User: The target is an archaeal Holliday junction resolvase.

Target sequence: MNSRQRGRTTEKKAERELIADGWTVYLVPPSKQWQRSQDIFNIFDLFTVRRGKFRLVQIKTNNLPNLQPFKEFWQENICPNLSVEVWIFYTKGKSKKYKGWRKIVI

Starting minibinder: DEEEERELEEKVEAMIRMALRMFAIVSRLMRRASGRDREKLERIFRQIEELAEELERELRELRA

In silico complex, binder last:
Amino acid sequence: MNSRQRGRTTEKKAERELIADGWTVYLVPPSKQWQRSQDIFNIFDLFTVRRGKFRLVQIKTNNLPNLQPFKEFWQENICPNLSVEVWIFYTKGKSKKYKGWRKIVI
Amino acid sequence: DEEEERELEEKVEAMIRMALRMFAIVSRLMRRASGRDREKLERIFRQIEELAEELERELRELRA
């Protein structure tokens, strides 16, 4: 399985988990991103809603991204019913001590 | 007290602003979406509408 296929598999895992927990989930399509905008869907993979709460989630596989853009987004959009999250799924790689989800709330 | 009420009003106003941003984004995506994607976005749009109505009611009560 190549890295692109692994990334899509990880995103679908996250989608399934959130749906099972009762969220309405929109998984952003892997469309071409030649034209970028300041829309939240350009920097997040999942937009979820439940009972008046929003969760914006970026999904990564085996790679902790630079968190600064997500911290900046949060600082500009602080809101009681919003959560900005980065989820990293660690597969059984080399010497990783634990495997599975690392979920960071910004 | 008055300080506590002001803080609550500010929080409600922030949530209304976030809801409006979400409206704009979801509306833009819905114009380009079809089929299942559009249906998902429409469900999200309706949830945002319900939230906005609730928040506007809360804000009116706080200002009364």
């Amino acid at each position: 399985m190549n890295s692109r296929q692994r990334g899509r598999t990880t995103e679908k895992k996250a989608e399934r988990e959130l749906i099972a927990d009762g969220w309405t989930v929109y998984l952003v399509p892997p469309s071409k991103q030649w034209q970028r905008s300041q829309d939240i869907f350009n920097i997040f993979d999942l937009f979820t809603v439940r009972r008046g709460k929003f969760r914006l989630v970026q999904i990564k596989t085996n790679n902790l991204p630079n968190l600064q853009p997500f911290k900046e987004f949060w600082q500009e959009n602080i809101c009681p019913n919003l959560s900005v999250e980065v989820w990293i799924f660690y597969t059984k790689g080399k010497s990783k001590k634990y495997k599975g989800w690392r979920k960071i709330v910004i | 007290d008055e300080e506590e009420e002001r803080e609550l009003e500010e929080k409600v106003e922030a949530m209304i602003r976030m809801a409006l941003r979400m409206f704009a984004i979801v509306s833009r995506l819905m114009r380009r979406a079809s089929g299942r994607d559009r249906e998902k976005l429409e469900r999200i749009f309706r949830q945002i509408e319900e939230l906005a109505e609730e928040l506007e009611r809360e804000l009116r009560e706080l200002r009364a």

All structures and binding outcomes here are computed, with no experiment behind them.

The first variant swaps binder Ile25 to Val, Asp37 to Ser and Ile48 to Val. The originals touch target Phe41, Tyr26 and Phe54, respectively. Keep it or drop it?

Expert: Drop it; predicted binding suffers, and no reliable pose emerges. Each swap shortens a side chain against an aromatic ring, possibly loosening the packing.

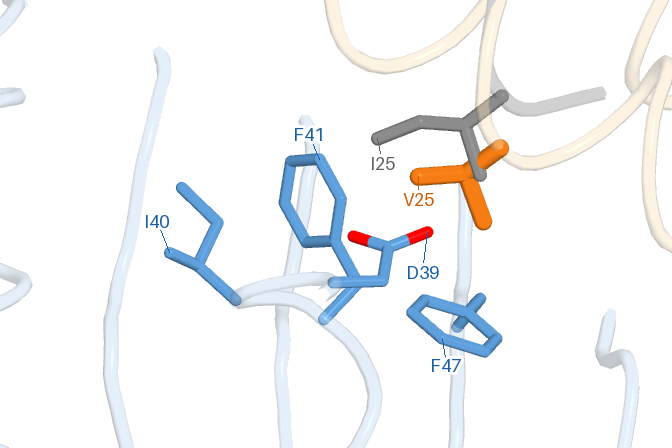
Ile25 to Val near target Ile40 and Phe41, with the old side chain gray, the new orange and target residues blue. These views use one predicted model apiece and draw its polar contacts as dashes; the text follows the consensus of the predictions, so the two can differ.

User: Binder Lys11 touches target Pro80, Arg21 hydrogen-bonds to target Asn77, and Ile44 meets target Thr24, Tyr26 and Val49. Lys11 to Glu, Arg21 to Asn and Ile44 to Leu: good idea or bad?

Expert: Bad idea; predicted binding drops and docking becomes uncertain. Asn may not reach Arg21's partner, but any of the swaps could be responsible.

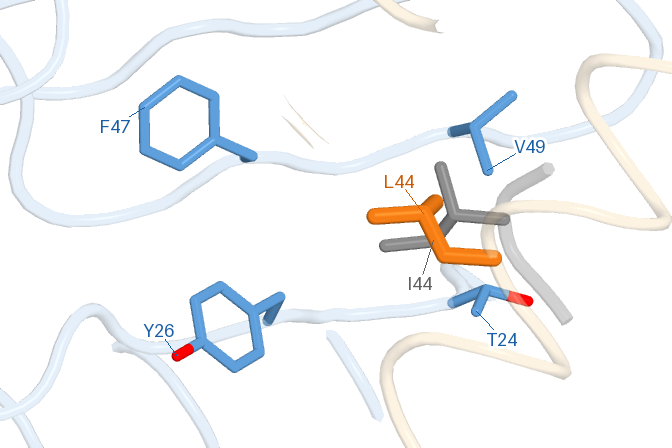
Ile44 to Leu near target Thr24, Tyr26 and Val49.

User: Binder Ala14 grazes target Ile78 and Cys79, Met15 rests on target Pro80 and Asn81, and Ser27 has no steady partner. Is Ala14 to Ile, Met15 to Lys and Ser27 to Thr worth synthesizing for tighter binding?

Expert: Likely yes; predicted binding improves, making this the working design. Ile14 packs against target Cys79, Lys15 keeps methionine's partners, and Thr27 stays uninvolved. Binder Val26 also gains target Phe47. Fuller packing may help, though no swap earns individual credit.

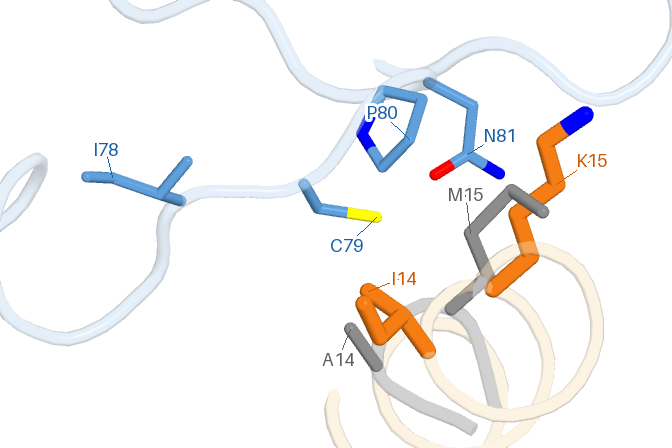
Met15 to Lys and Ala14 to Ile along target Ile78 to Asn81.

User: Binder Leu29 now nestles against target Tyr26, Trp34 and Phe41. Does Leu29 to Phe weaken binding?

Expert: Yes, it is predicted to be much weaker, with no dependable pose. A rigid ring probably crowds this aromatic cluster.

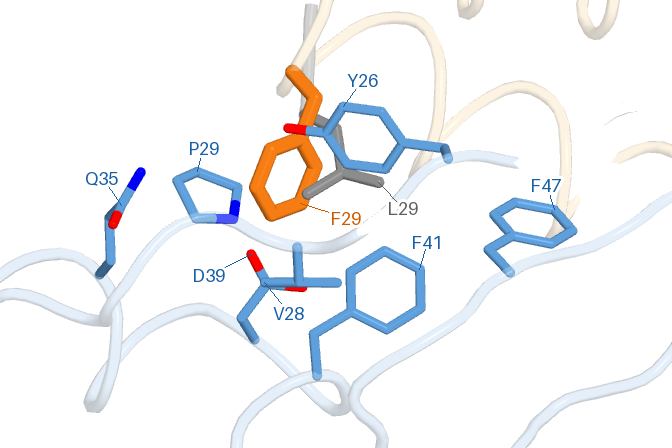
Leu29 to Phe near target Tyr26 and Phe41.

User: Binder Met22 lies against target Phe47 and Phe54. Does Met22 to Ile tighten or loosen the modelled complex?

Expert: It loosens it greatly, leaving the placement uncertain. Both residues are hydrophobic, so methionine's reach and flexibility probably matter.

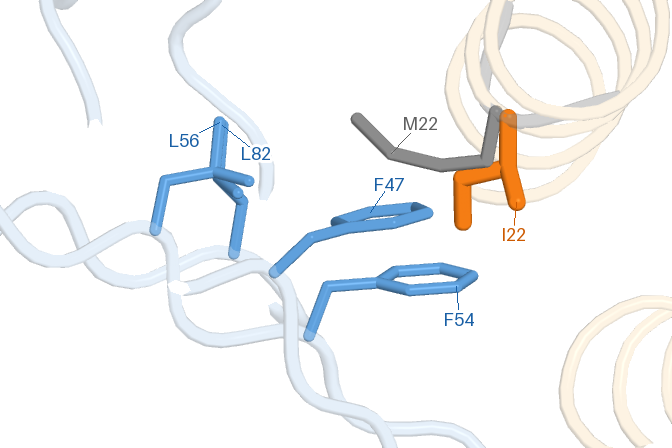
Met22 to Ile near target Phe47 and Phe54, overlaid on the earlier pose.

User: Next come Arg21 to Glu, Met22 to Tyr and Leu51 to Ala. The originals contact target Asn77, the Phe47–Phe54 pair, and Gly52 with Phe54, respectively. Keep or drop?

Expert: Drop it; predicted binding suffers badly and no convincing pose remains. Reversed charge, a bulky ring and lost packing could each contribute.

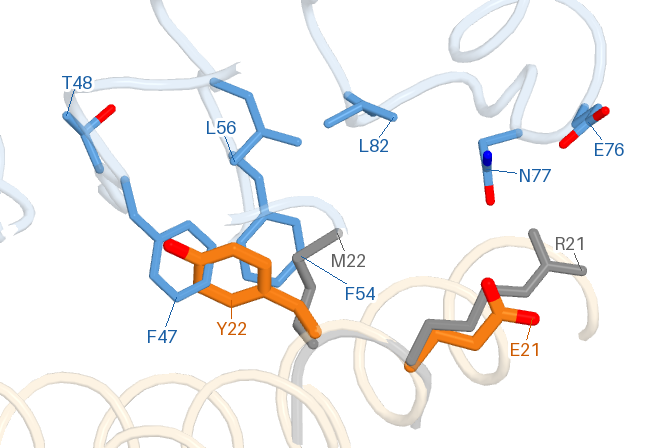
Met22 to Tyr and Arg21 to Glu near target Phe54 and Asn77, overlaid on the earlier pose.

User: Binder Lys15 lies along target Pro80 and Asn81. Is Lys15 to Arg a good idea?

Expert: No; predicted binding drops and the pose becomes unreliable. Charge is preserved, so this loop may suit slim chains like Lys or Met better than arginine's broad tip.

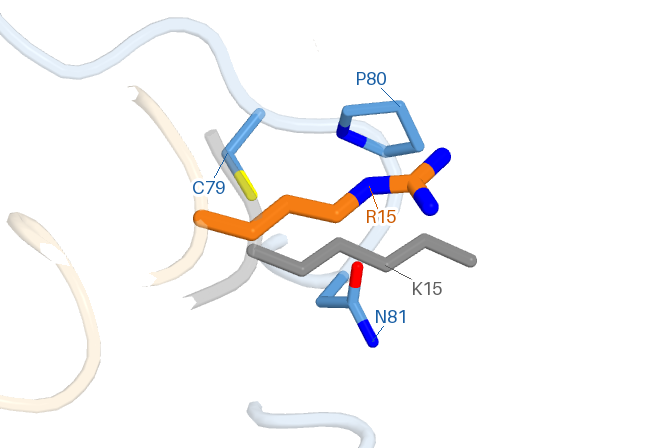
Lys15 to Arg near target Pro80 and Asn81.

User: Binder Arg21 bonds to target Asn77, Leu29 sits in the aromatic cluster, and Ile48 touches target Phe54. Is Arg21 to Lys, Leu29 to Ala and Ile48 to Val worth making?

Expert: No, it is predicted to bind worse, without a clear pose. The smaller hydrophobic residues may leave gaps, and Lys may miss the hydrogen bond.

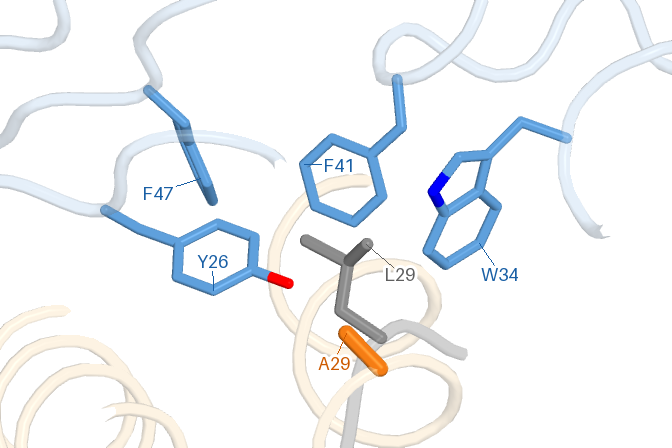
Leu29 to Ala near target Tyr26, Trp34 and Phe41.

User: Binder Met18 touches target Phe54, Asn77, Cys79 and Leu82. Gln47 bonds to target Thr24 and touches Val49, while Leu51 covers target Gly52 and Phe54. Does Met18 to Lys, Gln47 to Glu and Leu51 to Tyr weaken binding?

Expert: Yes, greatly in the prediction, which finds no trustworthy pose. Burying lysine's charge is a plausible cost, though the other swaps may share the blame.

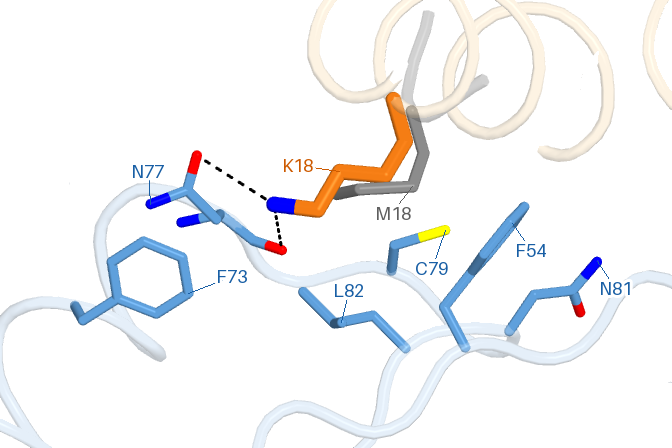
Met18 to Lys near target Phe54, Cys79 and Leu82.

User: Binder Met18 and Leu29 have those same partners, and Leu41 leans on target Tyr26. Does Met18 to Gln, Leu29 to Ile and Leu41 to Phe tighten or loosen the modelled complex?

Expert: It loosens it greatly, and the docking is unresolved. Gln brings polarity to a largely greasy patch, while both leucine replacements may fit poorly around target Tyr26.

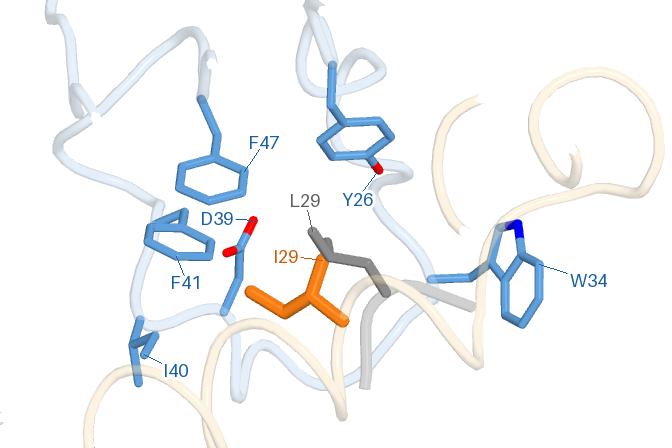
Leu29 to Ile near target Tyr26, Trp34 and Phe41.

User: Binder Ala19 has no steady target contact. Would you keep Ala19 to Ser?

Expert: Keep it; predicted binding improves, so it joins the working design. Ser19 only brushes target Phe54, which hardly explains the gain.

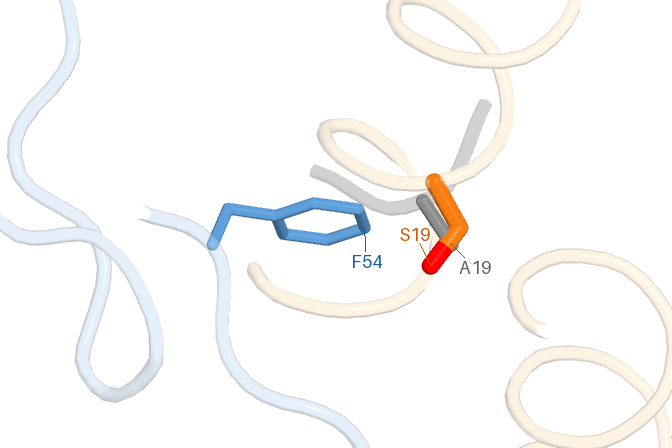
Ala19 to Ser near target Phe54.

User: Binder Glu5 also lacks a steady partner. Glu5 to Arg: good idea or bad?

Expert: Neither, really. Predicted binding holds about steady, and the working design keeps Glu5. Arg5 finds no lasting partner either, probably being too distant for its charge to matter.

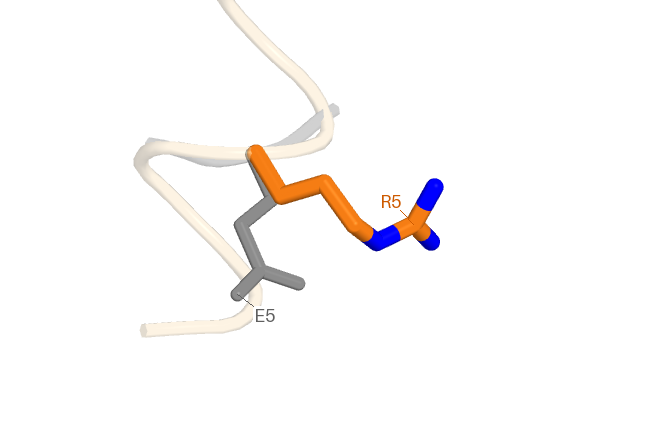
Glu5 to Arg, with no target residue near enough to draw.

User: Binder Leu41 rests on target Tyr26. Is Leu41 to Val worth synthesizing?

Expert: No, it is expected to bind far worse, with no reliable pose. Valine probably falls short of the ring and suits a helix less well.

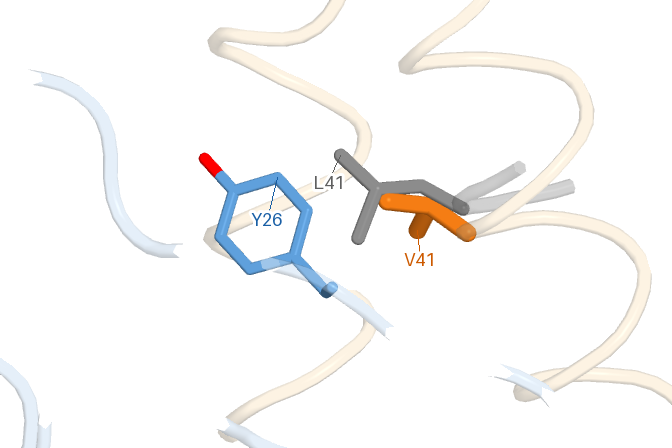
Leu41 to Val near target Tyr26.

User: Binder Asp37 also touches target Tyr26. Does Asp37 to Phe weaken binding?

Expert: Yes, predicted binding is much weaker and the pose is in doubt. There may be no room for another ring, or Asp may stabilize the start of the binder's second helix.

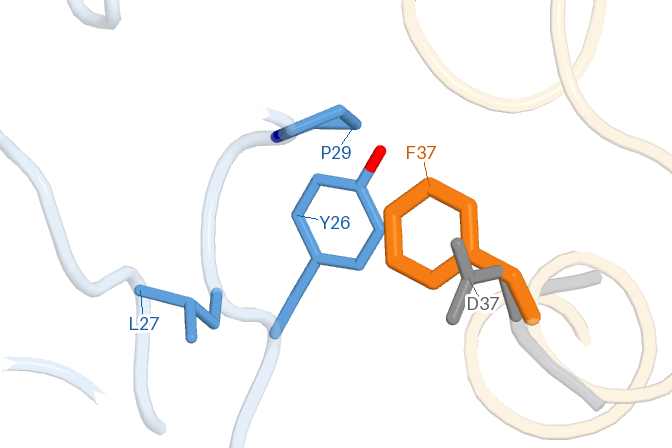
Asp37 to Phe near target Tyr26 and Pro29, overlaid on the earlier pose.

User: Binder Ile25 currently packs against target Ile40. Does Ile25 to Glu tighten or loosen the modelled complex?

Expert: It tightens it greatly, and Glu25 enters the working design. It packs against target Ile40 and Phe41 and hydrogen-bonds to the latter's backbone. Binder Met22 gains target Phe41, Ile44 regains target Tyr26, and Arg28 bonds to the target Asp39 backbone. Meanwhile, binder Met18 loses target Phe54 and Leu29 loses target Phe41. Glutamate probably suits this loop because its stem packs while its tip accepts a backbone hydrogen bond.

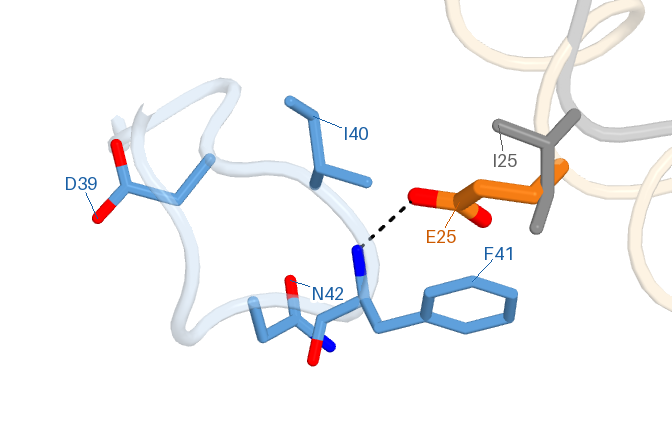
Ile25 to Glu beside target Asp39 to Asn42.

User: Binder Met22 touches target Phe41, Phe47 and Phe54, Val26 meets target Phe47, and Arg43 rests on target Thr24. Keep or drop Met22 to Arg, Val26 to Ala and Arg43 to Lys?

Expert: Drop it; predicted binding suffers badly. The binder adopts a different pose, where none of the new residues holds a steady contact. Added charge and lost packing at the phenylalanines may explain the move.

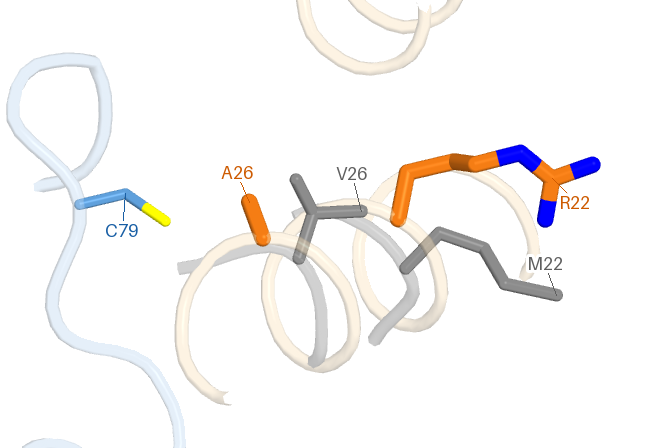
Met22 to Arg and Val26 to Ala near target Cys79, with the old binder overlaid on the new pose.

User: Which design comes out best, and what does this target want?

Expert: The best carries Ala14 to Ile, Met15 to Lys, Ala19 to Ser, Ile25 to Glu and Ser27 to Thr. Its predicted binding is far better than the start's, with a confidently modelled interface.

Final sequence: DEEEERELEEKVEIKIRMSLRMFAEVTRLMRRASGRDREKLERIFRQIEELAEELERELRELRA

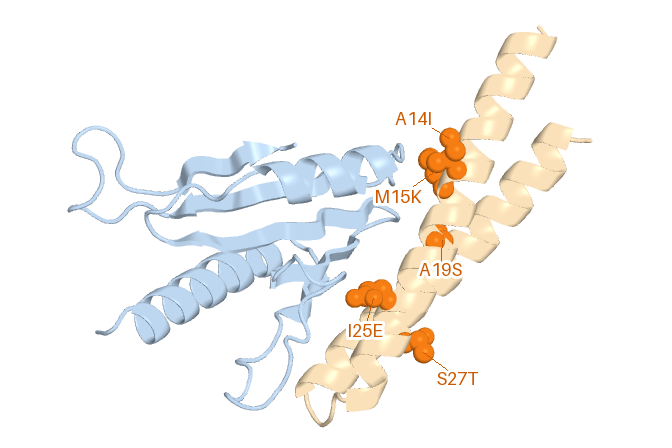
The final complex, with the target pale blue, the binder pale orange and changed side chains as orange spheres.

The predictions favor a hydrophobic center, with flexible binder Met22 against the target's phenylalanines, supported by Val26, Ile44, Ile48 and Leu51. Target Tyr26 suits binder Leu29, Leu41 and small, polar Asp37. Around target Cys79 and Pro80, the favored design places hydrophobic Ile14 and Met18 beside slender Lys15.

Among polar contacts, the predictions most clearly favor binder Glu25 bonding to the target Phe41 backbone. Binder Arg21, Arg28, Lys40 and Gln47 pair with target Asn77, Asp39, Glu15 and Thr24, respectively, though none is tested alone. Binder Ser19 is favored for unclear reasons.

The predictions argue against rings at binder positions 29 and 37, Ile at 22, Val at 41 and Arg at 15. Less certainly, since those swaps come in groups, they disfavor polar or charged residues at binder positions 18 and 22.